Mutating a nanobody against a MerR-type protein

One helical arginine of the target drew a ring of nanobody side chains around it in the starting complex. The target was an HTH merR-type domain-containing protein from Gammaproteobacteria, possibly a single domain of it. Every structure and binding outcome here was computed, and none was measured.

Target sequence: MTHVYRIGEVAARTGCSPESIRHYEKLGLLPPPQRGEQGYRHYDQAALERISFIRHGRNLGLDLHSIQELLALSDHPDTDCSSADDIASRHLAHLEARIAKLQALADELRQVVHQCRGGQSRRLPNHPNAV

Starting nanobody sequence: QVKLQQSGGGLVQPGGSLRLSCAASESISGFLSMGWYRQAPGNQRELVATINSDGSTNYADSVKGRFTISRDNAKNTVYLQMNNLEPGDTAVYYCNLLRGAGFLTLKDYWGQGTQVTVSS

Numbering ran sequentially along each chain rather than by an antibody scheme. The arginine, target Arg13, met binder Tyr37, Asn96, Leu98 and Asp108. Each trial mutated the best binder so far, called the reference.

Trial 1 made p.Leu98Ile in CDR3, where leucine lay against target Arg13. The variant was predicted to bind worse than the reference. Isoleucine still touched Arg13, so the contacts did not explain the drop, though branching nearer the backbone may have fitted less well.

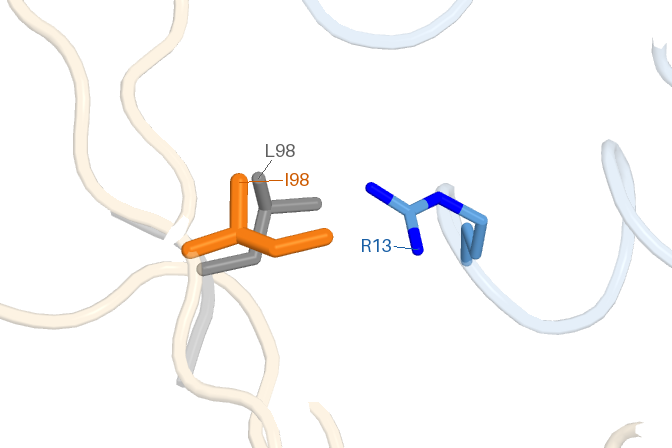
Binder p.Leu98Ile beside target Arg13, with the old side chain gray, the new one orange and target residues blue. In every panel, a dashed line is a polar contact in that particular model; the text follows the consensus of the predictions, so the two can differ.

Trial 2 made p.Asn52Tyr/p.Asn58Ile in CDR2. Binder Asn52 had hydrogen-bonded to the backbone of target Ala12, and Asn58 had rested against that alanine. Modelled binding fell far below the reference. No reliable pose emerged. Losing small polar groups beside exposed backbone was a plausible cause, but neither mutation was isolated.

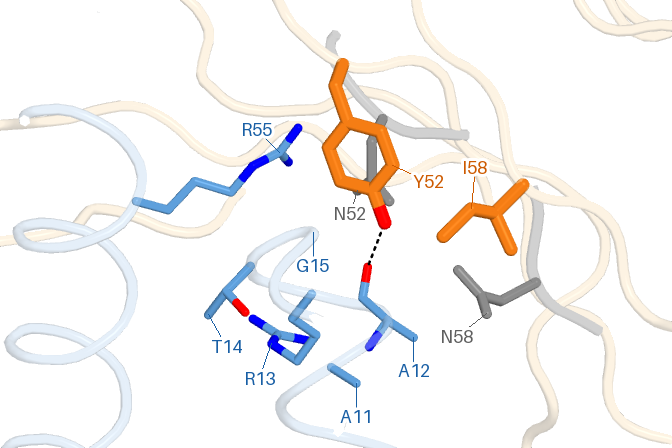
Binder p.Asn52Tyr/p.Asn58Ile near target Ala12, Arg13, Gly15 and Arg55.

Trial 3 made p.Leu32Asn in CDR1, where leucine contacted target His56. The prediction registered about the same binding, and the reference stayed. Asparagine hydrogen-bonded to target Ser52 instead, apparently an even trade.

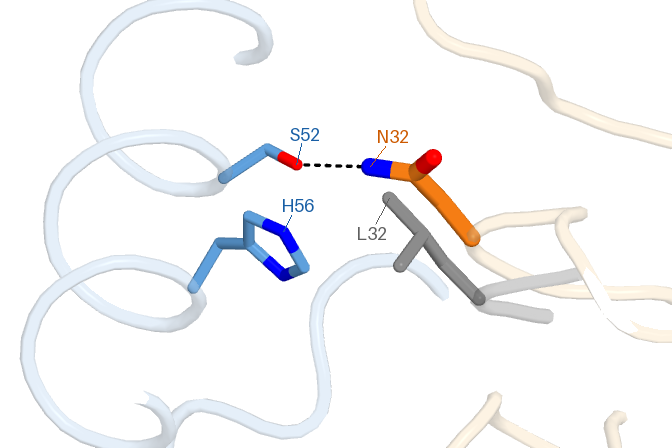
Binder p.Leu32Asn with target Ser52 and His56.

Trial 4 made p.Thr50Gln in CDR2. Threonine had touched target Ala12 and hydrogen-bonded to its backbone. Given this mutation, expected binding was greatly diminished. The binder could not be placed with confidence, suggesting too little room for the longer glutamine.

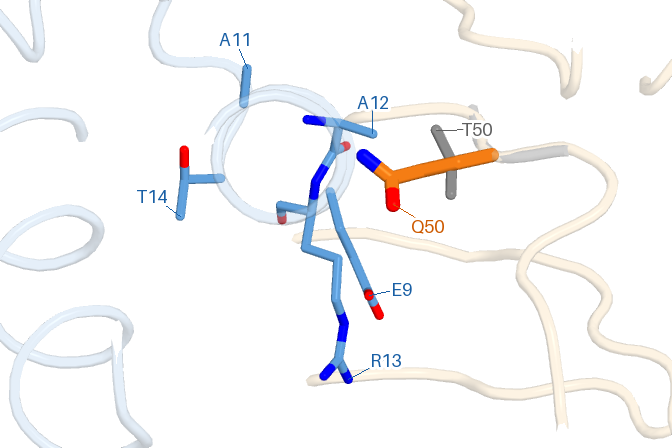
Binder p.Thr50Gln, laid onto the reference pose, near target Glu9, Ala12 and Arg13.

Trial 5 made p.Leu104Met in CDR3, where leucine sat against target Phe53 and Leu71. The variant was predicted to bind about equally and was not kept. Methionine held both contacts and also reached target Arg50 and Ser74. Either hydrophobic side chain seemed to suit this patch.

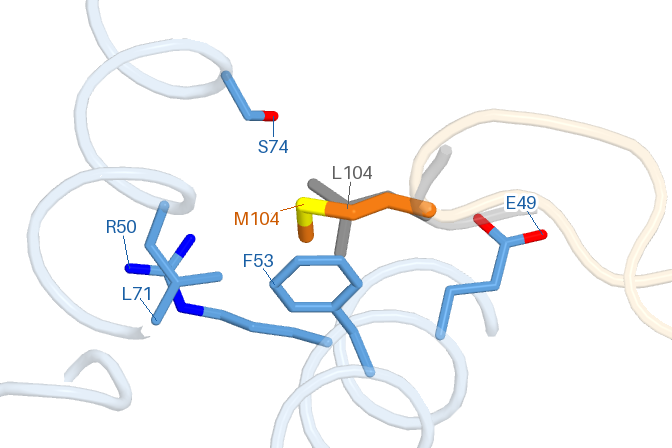
Binder p.Leu104Met with target Arg50, Phe53, Leu71 and Ser74.

Trial 6 made p.Thr50Gly, removing the side chain that bonded to target Ala12. Computed binding roughly paralleled the reference, which stayed. Glycine made no lasting contact, while binder Asn52 gained a hydrogen bond to the backbone of target Gly15. The threonine's bond thus appeared replaceable.

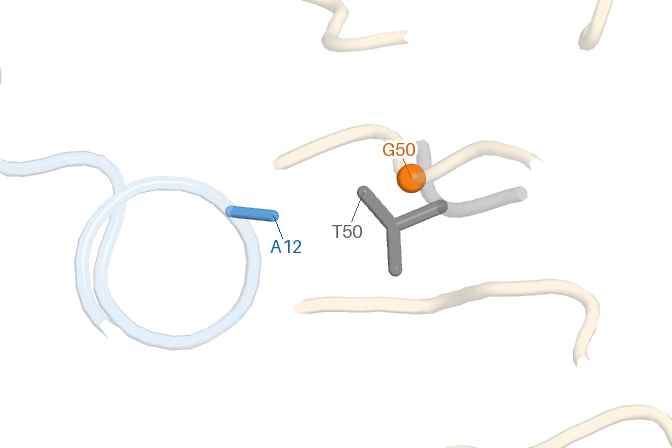
Binder p.Thr50Gly beside target Ala12.

Trial 7 made p.Leu98Gly/p.Leu106Ile in CDR3. Binder Leu98 had contacted target Arg13, while Leu106 had nestled among target Leu48, Glu49 and Ser52, with a backbone hydrogen bond to Glu49. The prediction marked binding as far worse, and the pose was uncertain. Packing may have suffered at both sites, but the two effects could not be separated.

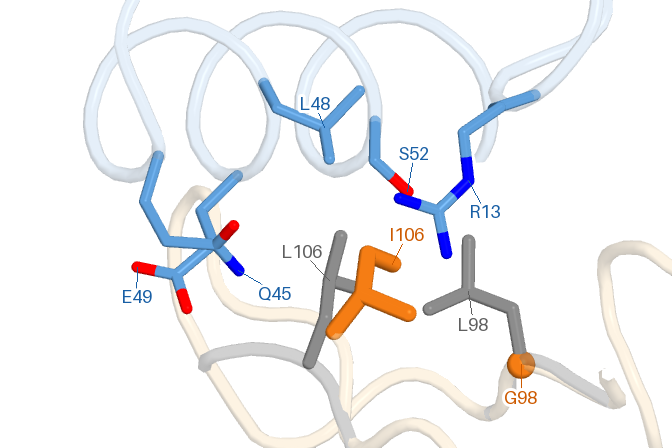
Binder p.Leu98Gly/p.Leu106Ile, laid onto the reference pose, with target Arg13, Leu48, Glu49 and Ser52.

Trial 8 made p.Leu104Tyr/p.Asp108Gln in CDR3. The leucine had touched target Phe53 and Leu71, and the aspartate had formed a salt bridge with target Arg13. With this pair, expected binding was diminished. Tyrosine met target Phe53 and Ser74, and glutamine hydrogen-bonded to target Tyr5 and Gln45. Binder Ser33 gained a hydrogen bond to Arg13, but binder Thr50, Asp54 and Phe103 lost, respectively, the bond to target Ala12, the salt bridge to Arg55 and the contact with Ser74. The new hydrogen bonds probably did not repay the lost charge pairing, although either mutation could have contributed.

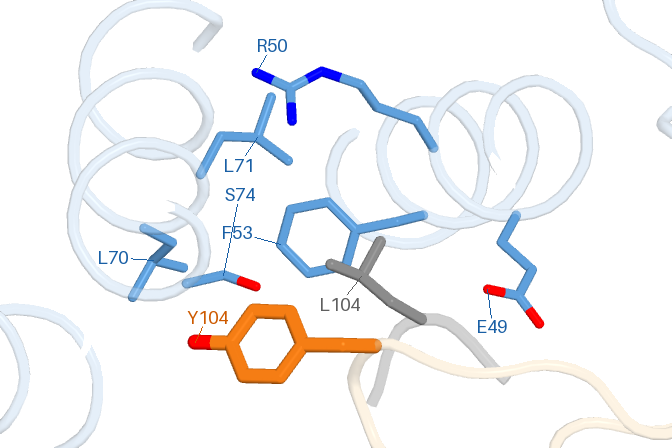
Binder p.Leu104Tyr with target Phe53, Leu71 and Ser74.

Trial 9 made p.Thr105Lys in CDR3, where threonine only grazed target Glu49. The variant was predicted to bind better and became the reference. Lysine also just brushed Glu49, so the contacts offered no explanation. Longer-range attraction between the opposite charges was one possibility.

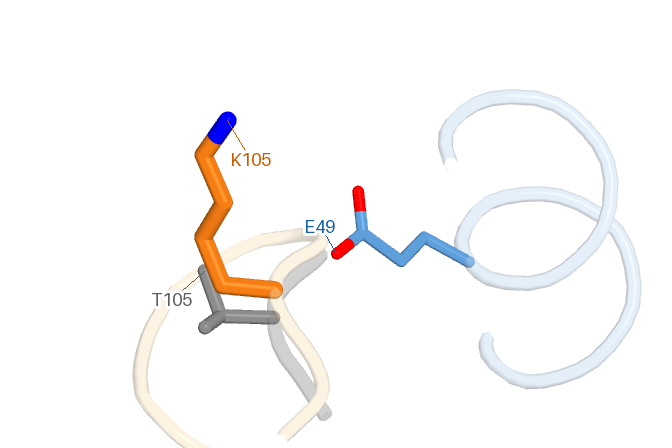
Binder p.Thr105Lys beside target Glu49.

Trial 10 made p.Thr50Glu/p.Leu106Phe, changing the threonine beside target Ala12 and the leucine among target Leu48, Glu49 and Ser52. Modelled binding underperformed the reference by a wide margin. No dependable pose was found. Both replacements were larger and may have crowded the interface, as suspected for glutamine at binder position 50.

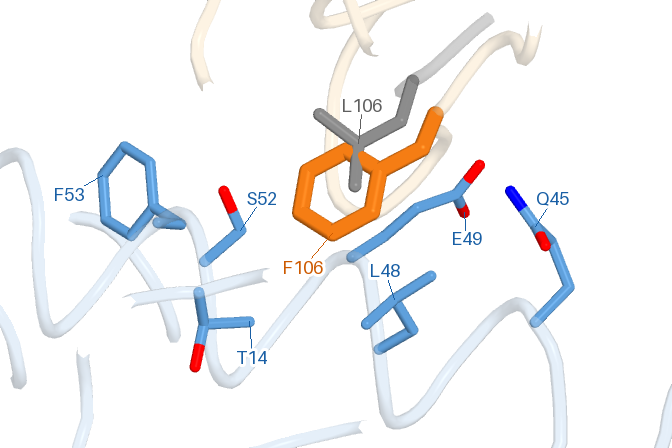
Binder p.Leu106Phe, laid onto the reference pose, with target Leu48, Glu49 and Ser52.

Trial 11 made p.Gly100Arg in CDR3, where glycine had no consistent target contact. The prediction registered better binding, and this became the reference. Arginine lay against target His56, binder Phe103 packed against target Leu70 and Leu73, and binder Leu104 reached target Ser74. Binder Leu32 left His56, and Thr50 lost its bond to target Ala12. The long side chain may have taken over at the histidine and settled CDR3 onto the hydrophobic patch.

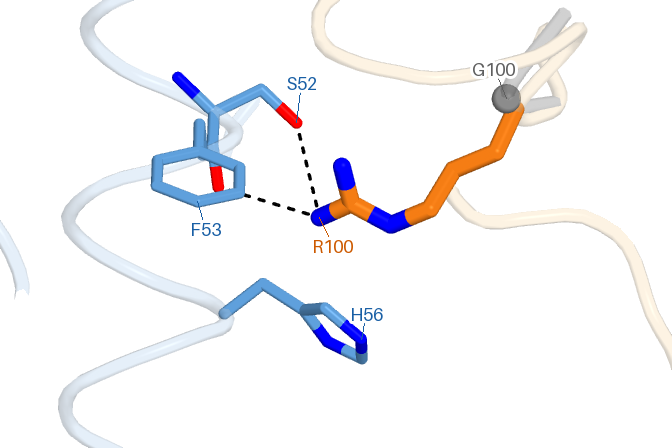
Binder p.Gly100Arg with target Ser52, Phe53 and His56.

Trial 12 made p.Leu32Val/p.Thr50Ala. By then the leucine only skimmed target Ser52, and the threonine target Ala12. Given both mutations, expected binding was improved, and both were carried forward. Valine lightly touched target Arg13, Thr14 and Ser52, alanine packed against Ala12, and binder Ser33 gained a hydrogen bond to the Arg13 backbone. Smaller side chains perhaps allowed a closer approach, though neither could be credited alone.

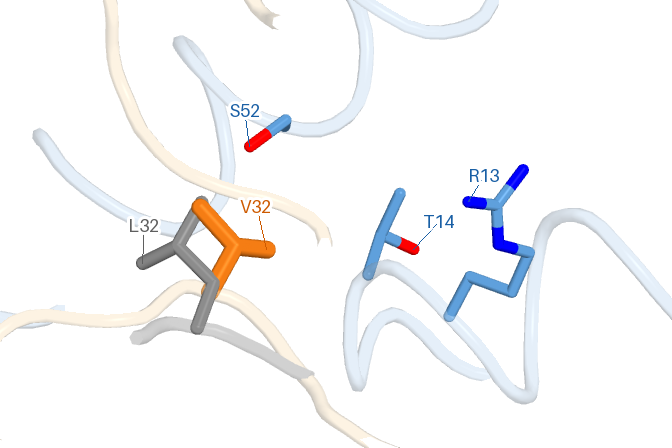
Binder p.Leu32Val with target Arg13, Thr14 and Ser52.

Trial 13 made p.Ser33Tyr/p.Asp108Tyr. The CDR1 serine had touched target Arg13 and bonded to its backbone, while the aspartate had paired with its charge. The variant was predicted to bind far worse. Its placement was unresolved, plausibly because two bulky rings crowded an arginine now lacking its salt bridge.

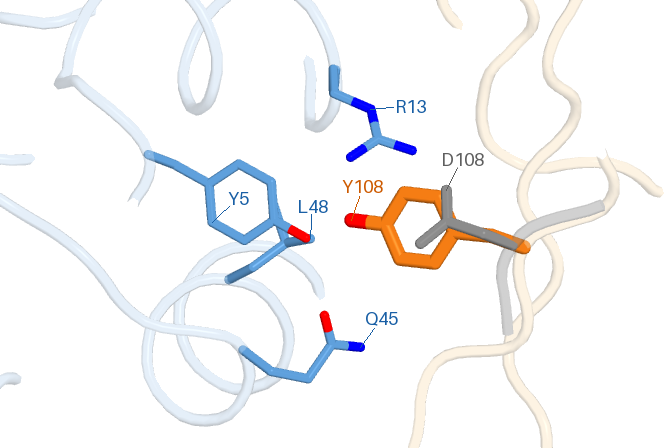
Binder p.Asp108Tyr, laid onto the reference pose, with target Tyr5, Arg13, Gln45 and Leu48.

Trial 14 made p.Val32Glu, where valine grazed target Arg13, Thr14 and Ser52. Computed binding underperformed the reference. Glutamate only brushed target Ser52 and His56, and binder Ser33 lost its bond to the Arg13 backbone. A charge without a partner may have unsettled CDR1.

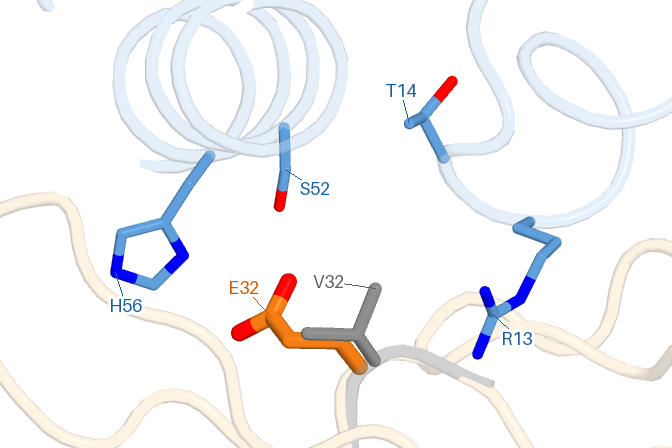
Binder p.Val32Glu with target Arg13, Thr14, Ser52 and His56.

Trial 15 made p.Ser33Tyr/p.Asn52Asp, changing residues that hydrogen-bonded to the backbone of target Arg13 and Ala12, respectively. The prediction marked binding as worse. Tyrosine still leaned on Arg13, and aspartate scarcely reached target Gly15 and Arg55. Both backbone bonds were gone, which probably mattered. Unlike asparagine, aspartate has no side-chain donor to offer a carbonyl.

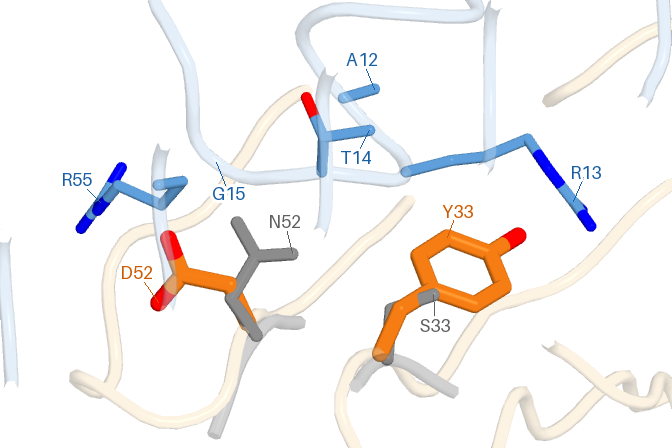
Binder p.Ser33Tyr/p.Asn52Asp with target Ala12, Arg13, Gly15 and Arg55.

Trial 16 made p.Arg100Met. In this reference, arginine lay against target His56 and hydrogen-bonded to target Ser52. Given methionine, expected binding was sharply diminished. The His56 contact survived, but the Ser52 bond did not. Binder Asn52 gained a bond to the backbone of target Gly15, and binder Tyr37 stopped packing against target Glu9. The arginine's charged, hydrogen-bonding tip seemed to matter beyond its bulk.

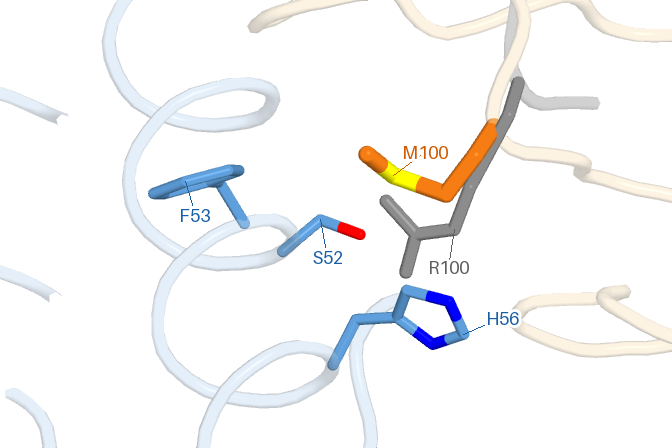
Binder p.Arg100Met with target Ser52, Phe53 and His56.

The best design came from trial 12 and carried p.Leu32Val/p.Thr50Ala/p.Gly100Arg/p.Thr105Lys. It was predicted to bind far better than the start, with a confidently modelled interface.

Final nanobody sequence: QVKLQQSGGGLVQPGGSLRLSCAASESISGFVSMGWYRQAPGNQRELVAAINSDGSTNYADSVKGRFTISRDNAKNTVYLQMNNLEPGDTAVYYCNLLRRAGFLKLKDYWGQGTQVTVSS

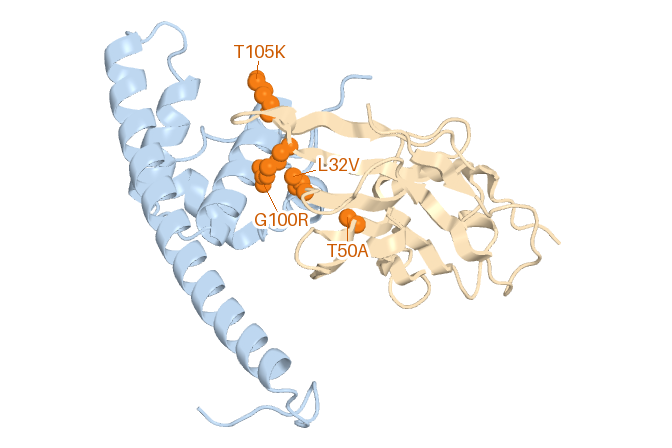
The final complex, with the target pale blue, the binder pale orange and side chains differing from the start as orange spheres.

Overall, the predictions favored surrounding target Arg13 with binder Asp108 for charge pairing, Leu98 for packing, and Ser33, Tyr37 and Asn96 for hydrogen bonds. In CDR2 they favored a small residue at 50 and the Asn52 donor beside target Ala12, with Asp54 facing target Arg55. In CDR3, hydrophobic Phe103 and Leu104 covered the patch around target Phe53, Leu106 sat by target Leu48, and arginine at 100 and lysine at 105 each helped on their own. The predictions disfavored glutamine at binder position 50, glutamate at 32, isoleucine at 98 and methionine at 100. Tyrosine at 33, and replacement of Asn52, Leu106 or Asp108, also looked best avoided, though that evidence came only from paired mutations.